# A nanobody facing the helices of a tetratricopeptide repeat protein

The target is a tetratricopeptide repeat protein from *Saccharophagus degradans*, and the binder is a nanobody.

Target sequence: MNNRIIFSVLLMLSSVCFAQSDFDRAEHLRMKKDYEEAIKHYYIAFESGSPEAAHWLGAFYYDGVGVPKNAAVAGAYFYAAANAGVVGSMVYLANMHISGNGVSKNCKKAEEWIRKFSNGSMPLAWVEQIADCKEKI
Starting binder sequence: QVQLQESGGGLVQPGGSLRLSCAASGSTLLIMGIGWYRQVPGKERELVATIYSNDYTLFADSARGRFTISRGNAKNTVYLQMNNLKPEDTAVYYCWSRSYLSPTSETWGQGTQVTVSS

A model of the two together, with the target as the first chain:
């Protein structure tokens, strides 16, 4: 085995370890309610490619946990996570587009997210909300 | 909300095995992670194993190589297979879940006692 192959594998493994390691550390800190420190590790995990970390950064900005509440910043993080397939972020974005909270009100965009996490269908729990959203445009 | 129902604890001799189960009900599509913590009286709960929605698994060092975590056919049940049990594994084992919609909280089961004693 030549040194270039070993070095490349070690670099790739190191990158994956850092992303998951920082996510796990953030989860541990969050459980201890050390939210400010948890956010630092979620941010490192996000920069290393963790879409779940993006989801939690979004949720913390959405509720103002460990940071001042900021729905627009939350929306940007939720979009990063949702575009990578995180169902929880799709649910947040659907609600945010229905209400115009942190993103523009956009009933069509909300419907698109709902159908994506529901395999193309419109669940009964969302039918009235989407209909109401469209009537207020 | 998610509700968790645990089973499978009991008394076992050192070197023995137990299988814990946790059945989740409610909004299970929104579970990001589900797994097991354990607690010895007077100590904080500690991670044993977690399985995430993408099937990635995480183990504490004390569990690695002896314990496995898996999903049942319906994916709403999670199993902890504990092999080569040692007296230091004696604890209350709690099923635990992490919902995407609950940034500051988690759901805990009632706990099941595991006792490893000769």
């Amino acid at each position: 085995m030549n040194n270039r192959i070993i070095f490349s594998v070690l670099l790739m493994l190191s990158s994956v370890c850092f992303a998951q390691s920082d996510f796990d550390r953030a989860e541990h800190l969050r459980m201890k309610k050390d939210y400010e420190e948890a956010i630092k590790h979620y941010y490192i995990a996000f920069e290393s490619g963790s879409p779940e970390a993006a989801h939690w950064l979004g949720a913390f900005y959405y509720d103002g946990v460990g940071v001042p509440k900021n729905a627009a910043v939350a929306g940007a993080y939720f979009y990063a996570a949702a575009n990578a397939g995180v169902v929880g972020s799709m649910v947040y974005l659907a609600n945010m587009h229905i209400s115009g909270n942190g993103v523009s009100k956009n009933c069509k965009k909300a419907e698109e997210w709902i159908r994506k996490f529901s395999n193309g269908s419109m669940p009964l729990a969302w039918v009235e909300q989407i209909a109401d959203c469209k009537e207020k445009i | 909300q998610v509700q968790l129902q645990e089973s499978g604890g009991g008394l076992v001799q050192p070197g023995g095995s137990l299988r814990l189960s946790c059945a989740a009900s409610g909004s299970t599509l929104l579970i990001m992670g589900i797994g097991w913590y354990r607690q010895v009286p007077g100590k904080e709960r500690e991670l044993v194993a977690t399985i995430y929605s993408n099937d990635y698994t995480l183990f504490a060092d004390s569990a690695r190589g002896r314990f496995t975590i898996s999903r049942g056919n319906a994916k709403n049940t999670v199993y902890l297979q504990m092999n080569n049990l040692k007296p230091e594994d004696t604890a209350v084992y709690y099923c635990w879940s992490r919902s995407y919609l609950s940034p500051t909280s988690e759901t805990w089961g009632q706990g099941t006692q595991v006792t490893v004693s000769s």

No laboratory measurement lies behind what follows: the structures were modelled, and each effect was called from a structure prediction model's own scoring of the interface. Residues are numbered sequentially along each chain, not by an antibody scheme.

## The middle of CDR3

The first step made one replacement in the binder's CDR3, Pro103 to Ala, and the predicted change in binding was a large decrease. In the parent sequence, Pro103 lay against Trp56, Ala59 and Phe60 of the target. With alanine there, the model no longer settled on a trustworthy placement. Alanine is smaller, so it probably filled this nonpolar site less well. The parent sequence stayed as it was.

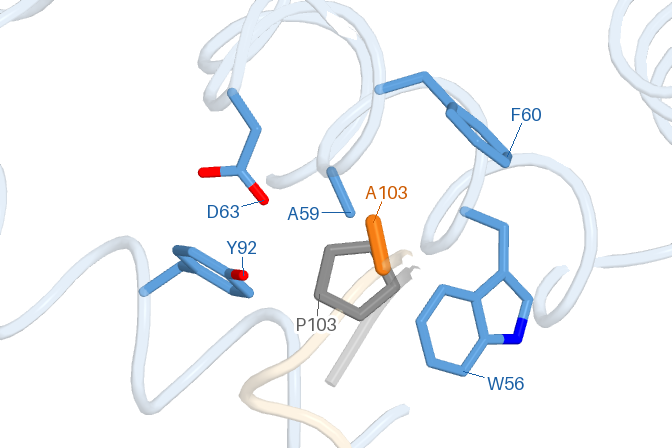
Pro103 to Ala, with the old side chain in gray, the new one in orange and target residues, including Trp56, Ala59 and Phe60, in blue. The close-ups each come from a single predicted structure, whose polar contacts are dashed; some don't hold up in repeat predictions, and the text doesn't count them.

The next step changed the binder at two CDR3 positions, Arg98 to Lys and Thr104 to Phe, and the predicted outcome for binding was a steep decline. Arg98 had formed a salt bridge with target Glu27 and a hydrogen bond to Tyr42, while resting on Trp56 and lying close to the like-charged Arg30. Thr104 had touched Tyr35 and Val65. No reliable arrangement was modelled for the pair. Lysine keeps the positive charge, so charge alone was apparently not enough to offset whatever the pair disturbed; which replacement did the harm cannot be told. Neither was kept.

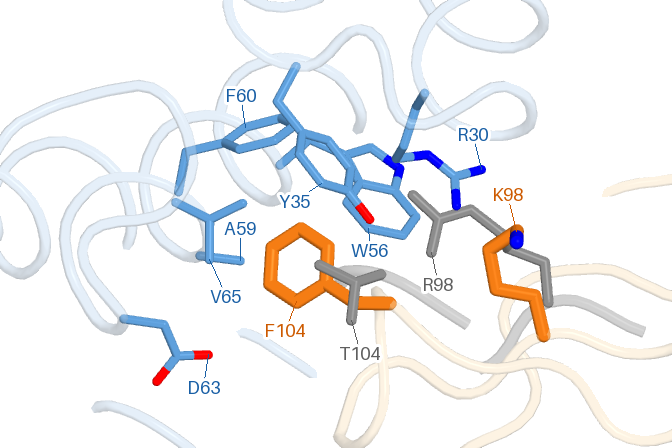
Arg98 to Lys and Thr104 to Phe, drawn with target residues including Arg30, Tyr35, Trp56 and Val65.

Another paired step combined Tyr100 to Val with Pro103 to Tyr, both in CDR3. From what the model said, the pair likely diminished binding, and by a wide margin. Tyr100 of the binder had packed against target His55, Val86 and Gly88, and its backbone had hydrogen-bonded to His55; Pro103 had covered Trp56, Ala59 and Phe60. The variant gave no dependable interface. Valine offers less surface than tyrosine, while tyrosine is much bulkier than proline, so a poor fit at either site is a plausible cause. The parent sequence was retained.

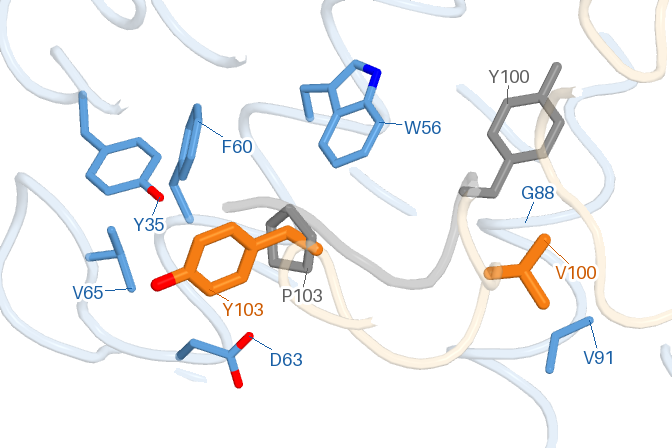
Tyr100 to Val and Pro103 to Tyr, shown near target residues including Trp56, Phe60, Val65 and Gly88.

With Leu101 to Ile and Pro103 to Gln put into CDR3 together, the binder's predicted affinity for the target fell sharply. Leu101 had sat against Val91 and Tyr92 of the target, next to the patch of Trp56, Ala59 and Phe60 that Pro103 occupied. The model could not place the new side chains with confidence. Glutamine brings a polar group to a largely nonpolar patch, which may have contributed, though the effect of isoleucine cannot be separated from it. Both positions reverted.

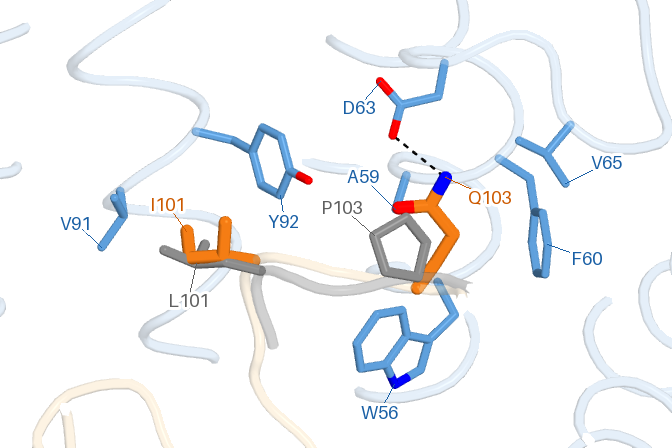
Leu101 to Ile and Pro103 to Gln, with target residues including Trp56, Phe60, Val91 and Tyr92.

Once the variant carrying Tyr100 to Arg and Ser105 to Gly was considered, binding was expected to decrease greatly relative to the parent sequence. Tyr100 had contributed its packing on target His55, Val86 and Gly88 and its backbone hydrogen bond to His55; Ser105 had only grazed Arg30. Neither new residue was given a confident position. Arginine replaces an aromatic ring with a charged chain, a likely mismatch beside Val86, but the glycine's share is unknown. The parent sequence went forward unchanged.

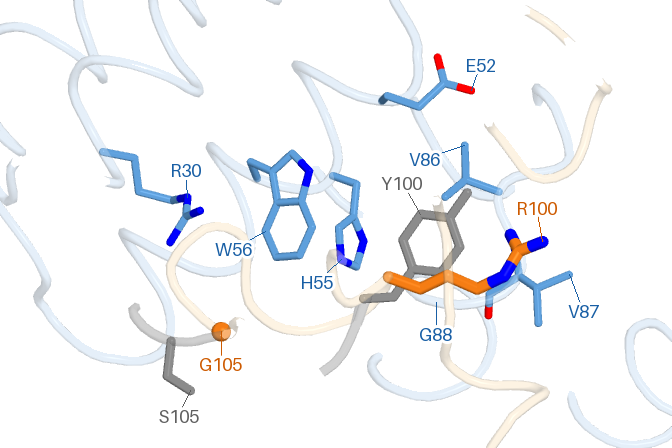
Tyr100 to Arg and Ser105 to Gly, with the variant laid onto the earlier design's pose near target residues including Arg30, His55, Val86 and Gly88.

## CDR1

Attention moved to CDR1 with Met32 to Leu, for which the predicted change in binding was a large decrease. Met32 of the binder had rested on two aromatic target residues, Phe23 and Trp56. The leucine variant yielded no interface the model trusted. Since both side chains are hydrophobic, the difference probably lay in shape: leucine is branched, methionine is not. Methionine was kept.

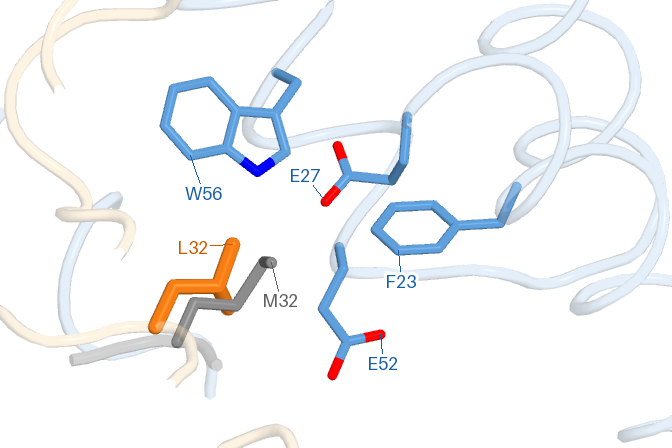
Met32 to Leu, drawn with target residues Phe23, Glu27, Glu52 and Trp56.

## The charged side of CDR3

A single change was then made at the binder's arginine in CDR3, Arg98 to Ile, and the predicted outcome for binding was a clear decline. Ile98 still lay against target Trp56, but the salt bridge with Glu27 and the hydrogen bond to Tyr42 were gone. Elsewhere, binder Tyr52 picked up contact and a hydrogen bond with Glu27, and Asn54 a hydrogen bond with Glu52, while Met32 left Phe23, Tyr37 left Met31 and Glu106 lost its salt bridge with Arg30. An uncharged side chain cannot pair with Glu27, which probably accounts for part of the loss. Arg98 was restored.

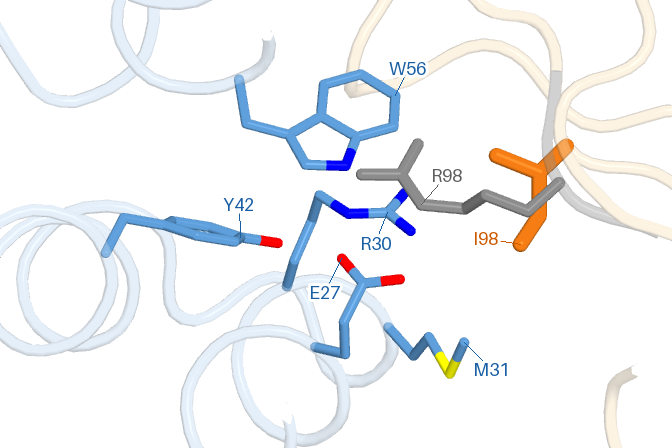
Arg98 to Ile, with target residues Glu27, Arg30, Met31, Tyr42 and Trp56.

## CDR2

The following step introduced two CDR2 replacements, Asn54 to Glu and Tyr56 to Arg. From what the model said, the pair likely enhanced binding, by a clear margin. Tyr56 of the binder had only packed on target Gln20; Arg56 kept that contact, added a hydrogen bond to Gln20 and formed a salt bridge with Asp24. Asn54 had made no steady contact, and Glu54 came near Glu52, a like charge. The new attraction at position 56 is the likelier source of the gain, but the two were never tested apart. Both were carried into the new parent sequence.

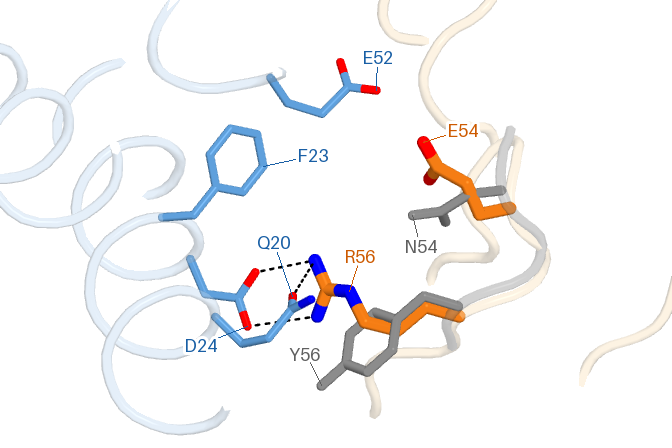
Asn54 to Glu and Tyr56 to Arg, with target residues Gln20, Phe23, Asp24 and Glu52.

## The CDR3 loop against the helices

When Arg98 to Leu was put into this parent, the binder's predicted affinity for the target fell by a large amount. Arg98 had again held its salt bridge with target Glu27 and hydrogen bond to Tyr42, resting on Arg30 and Trp56. With leucine, no credible placement emerged. Like isoleucine before it, leucine has no charge to offer Glu27, and that shared lack is the simplest explanation. Arginine remained.

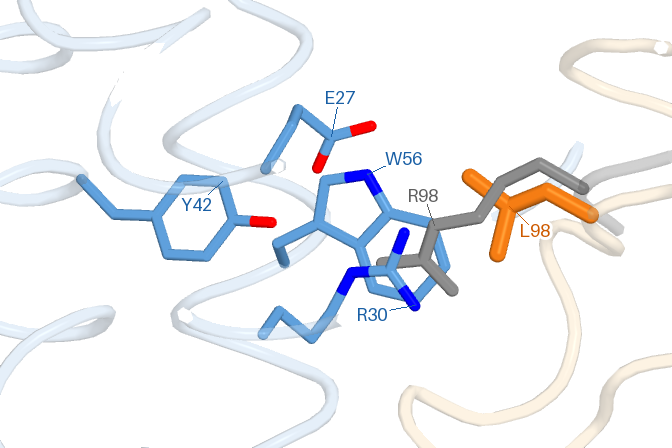
Arg98 to Leu, with target residues Glu27, Arg30, Tyr42 and Trp56.

Once the Ser105 to Ile variant was considered, binding was expected to decrease greatly relative to the parent sequence. Ser105, in CDR3, had made only marginal contact with target Arg30, and Ile105 made no lasting contact at all. Nearby, binder Leu101 exchanged its packing on Tyr92 for a backbone hydrogen bond to that residue, and Arg98 gained contact with Glu27. These modest shifts do not explain so large a drop, though a bulky hydrophobic side chain beside an arginine is an unpromising match. Serine was kept.

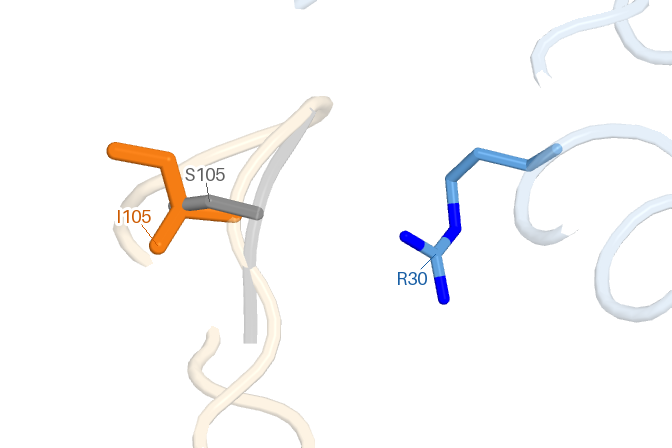
Ser105 to Ile, with target residue Arg30.

For Leu101 to Thr, also in CDR3, the predicted change in binding was a large decrease. The leucine had packed on target Val91 and Tyr92; Thr101 lost Val91 and kept only a slight touch on Tyr92. Arg98 gained contact with Glu27, without rescuing the design. Threonine is smaller and more polar, so it probably covered this hydrophobic spot poorly. Leucine stayed.

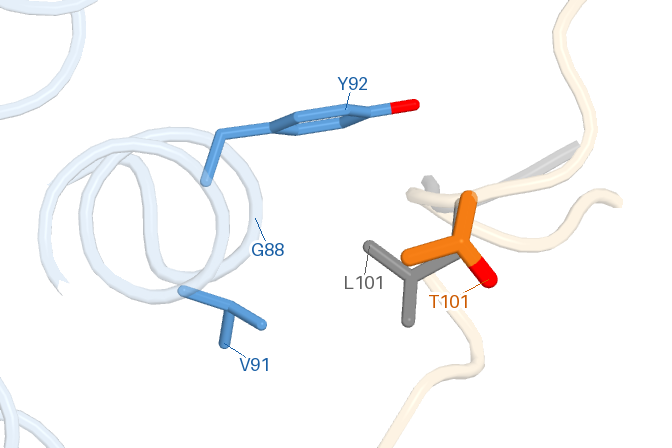
Leu101 to Thr, with target residues Gly88, Val91 and Tyr92.

The loop was next changed by Tyr100 to Trp, and the predicted outcome for binding was a clear improvement. Tyr100 had packed on target Glu52, His55, Val86 and Gly88, with a hydrogen bond to Glu52 and another from its backbone to His55. Trp100 lost the bond to Glu52 but kept the packing and the backbone bond, and added contact with Trp56. Its larger aromatic surface probably outweighed the lost hydrogen bond. Trp100 joined the parent sequence.

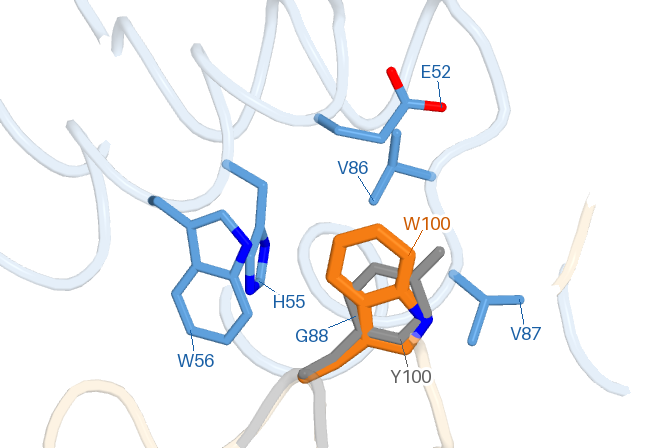
Tyr100 to Trp, with target residues including Glu52, His55, Trp56, Val86 and Gly88.

A step toward the end of the loop tried Glu106 to Asp. From what the model said, this likely enhanced binding, again clearly. Binder Glu106 had formed a salt bridge with target Arg30 and packed on Met31; Asp106 kept the salt bridge and gave up Met31. The contacts therefore show why the change was tolerated, not why it helped. Asp106 was carried forward.

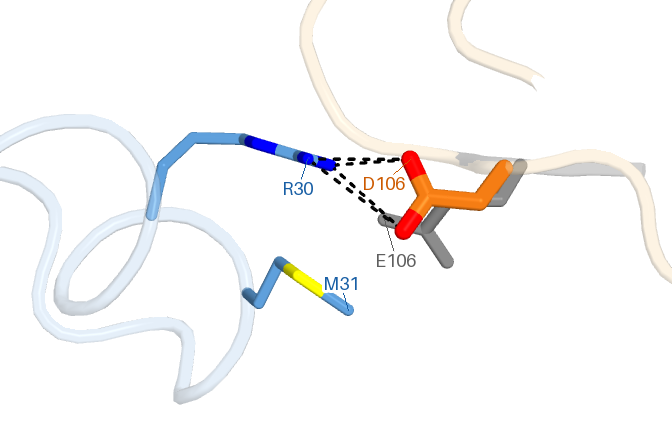
Glu106 to Asp, with target residues Arg30 and Met31.

With Ser99 to Pro put into CDR3, the binder's predicted affinity for the target fell clearly. Both the old serine and the new proline only skimmed target Trp56, so the contacts offer no explanation. Proline's stiffness may have constrained the loop. Serine was restored.

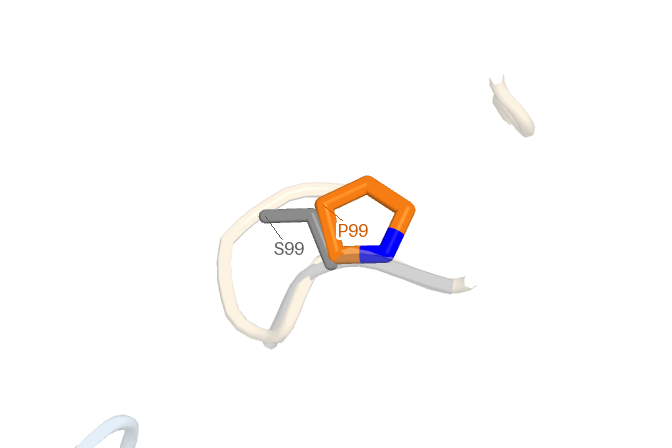
Ser99 to Pro, with no target residue close enough to be drawn.

Once the Trp100 to Leu variant was considered, binding was expected to decrease greatly relative to the parent sequence. Leu100 kept the backbone hydrogen bond to target His55 and packing on His55 and Gly88, but lost Glu52, Trp56 and Val86. Binder Trp96 and Asp106 gained contact with Met31, which did not compensate. Leucine's smaller, non-aromatic side chain probably left too much of the site uncovered. Trp100 was retained.

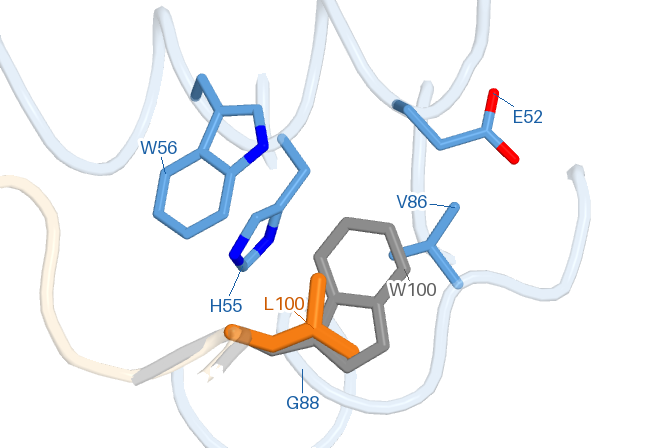
Trp100 to Leu, with target residues Glu52, His55, Trp56, Val86 and Gly88.

## What this target wants from a binder

The best design overall carried Glu54, Arg56, Trp100 and Asp106, and its predicted binding was far better than that of the starting sequence.

Final binder sequence: QVQLQESGGGLVQPGGSLRLSCAASGSTLLIMGIGWYRQVPGKERELVATIYSEDRTLFADSARGRFTISRGNAKNTVYLQMNNLKPEDTAVYYCWSRSWLSPTSDTWGQGTQVTVSS

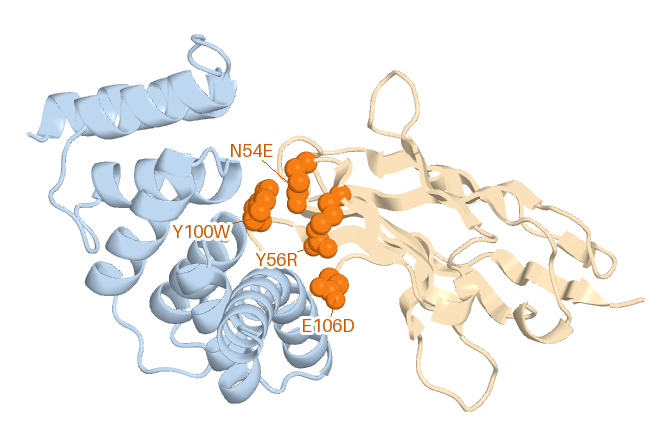
The whole final complex, with the target in pale blue, the binder in pale orange and the side chains that differ from the start as orange spheres.

The predictions favor a CDR3 that covers the target's helices with well-fitted nonpolar groups. Position 100 wants a large aromatic side chain: tryptophan surpassed tyrosine, leucine failed alone, and valine and arginine failed in pairs. Position 101 favors leucine against Val91 and Tyr92; threonine was poor, and isoleucine was tried only beside another change. Proline suits position 103, where even alanine was costly, while tyrosine and glutamine were tested only in pairs. In CDR1, methionine at position 32 is favored over leucine.

Charge matters around this core. Position 98 favors arginine, facing Glu27 and Tyr42; isoleucine and leucine both lost out, and lysine remains unresolved because it came with a second change. An acid at position 106 suits Arg30, with aspartate preferred for reasons the contacts leave open. Arginine at position 56 appears useful near Gln20 and Asp24, though its benefit cannot be separated from that of Glu54, which lies near a like charge.

The predictions advise against shrinking the side chains at positions 100 and 101, removing the charge at 98, or placing isoleucine at 105 or proline at 99. Those last two positions touch the target very little, a reminder that a residue with few contacts is not necessarily free to change.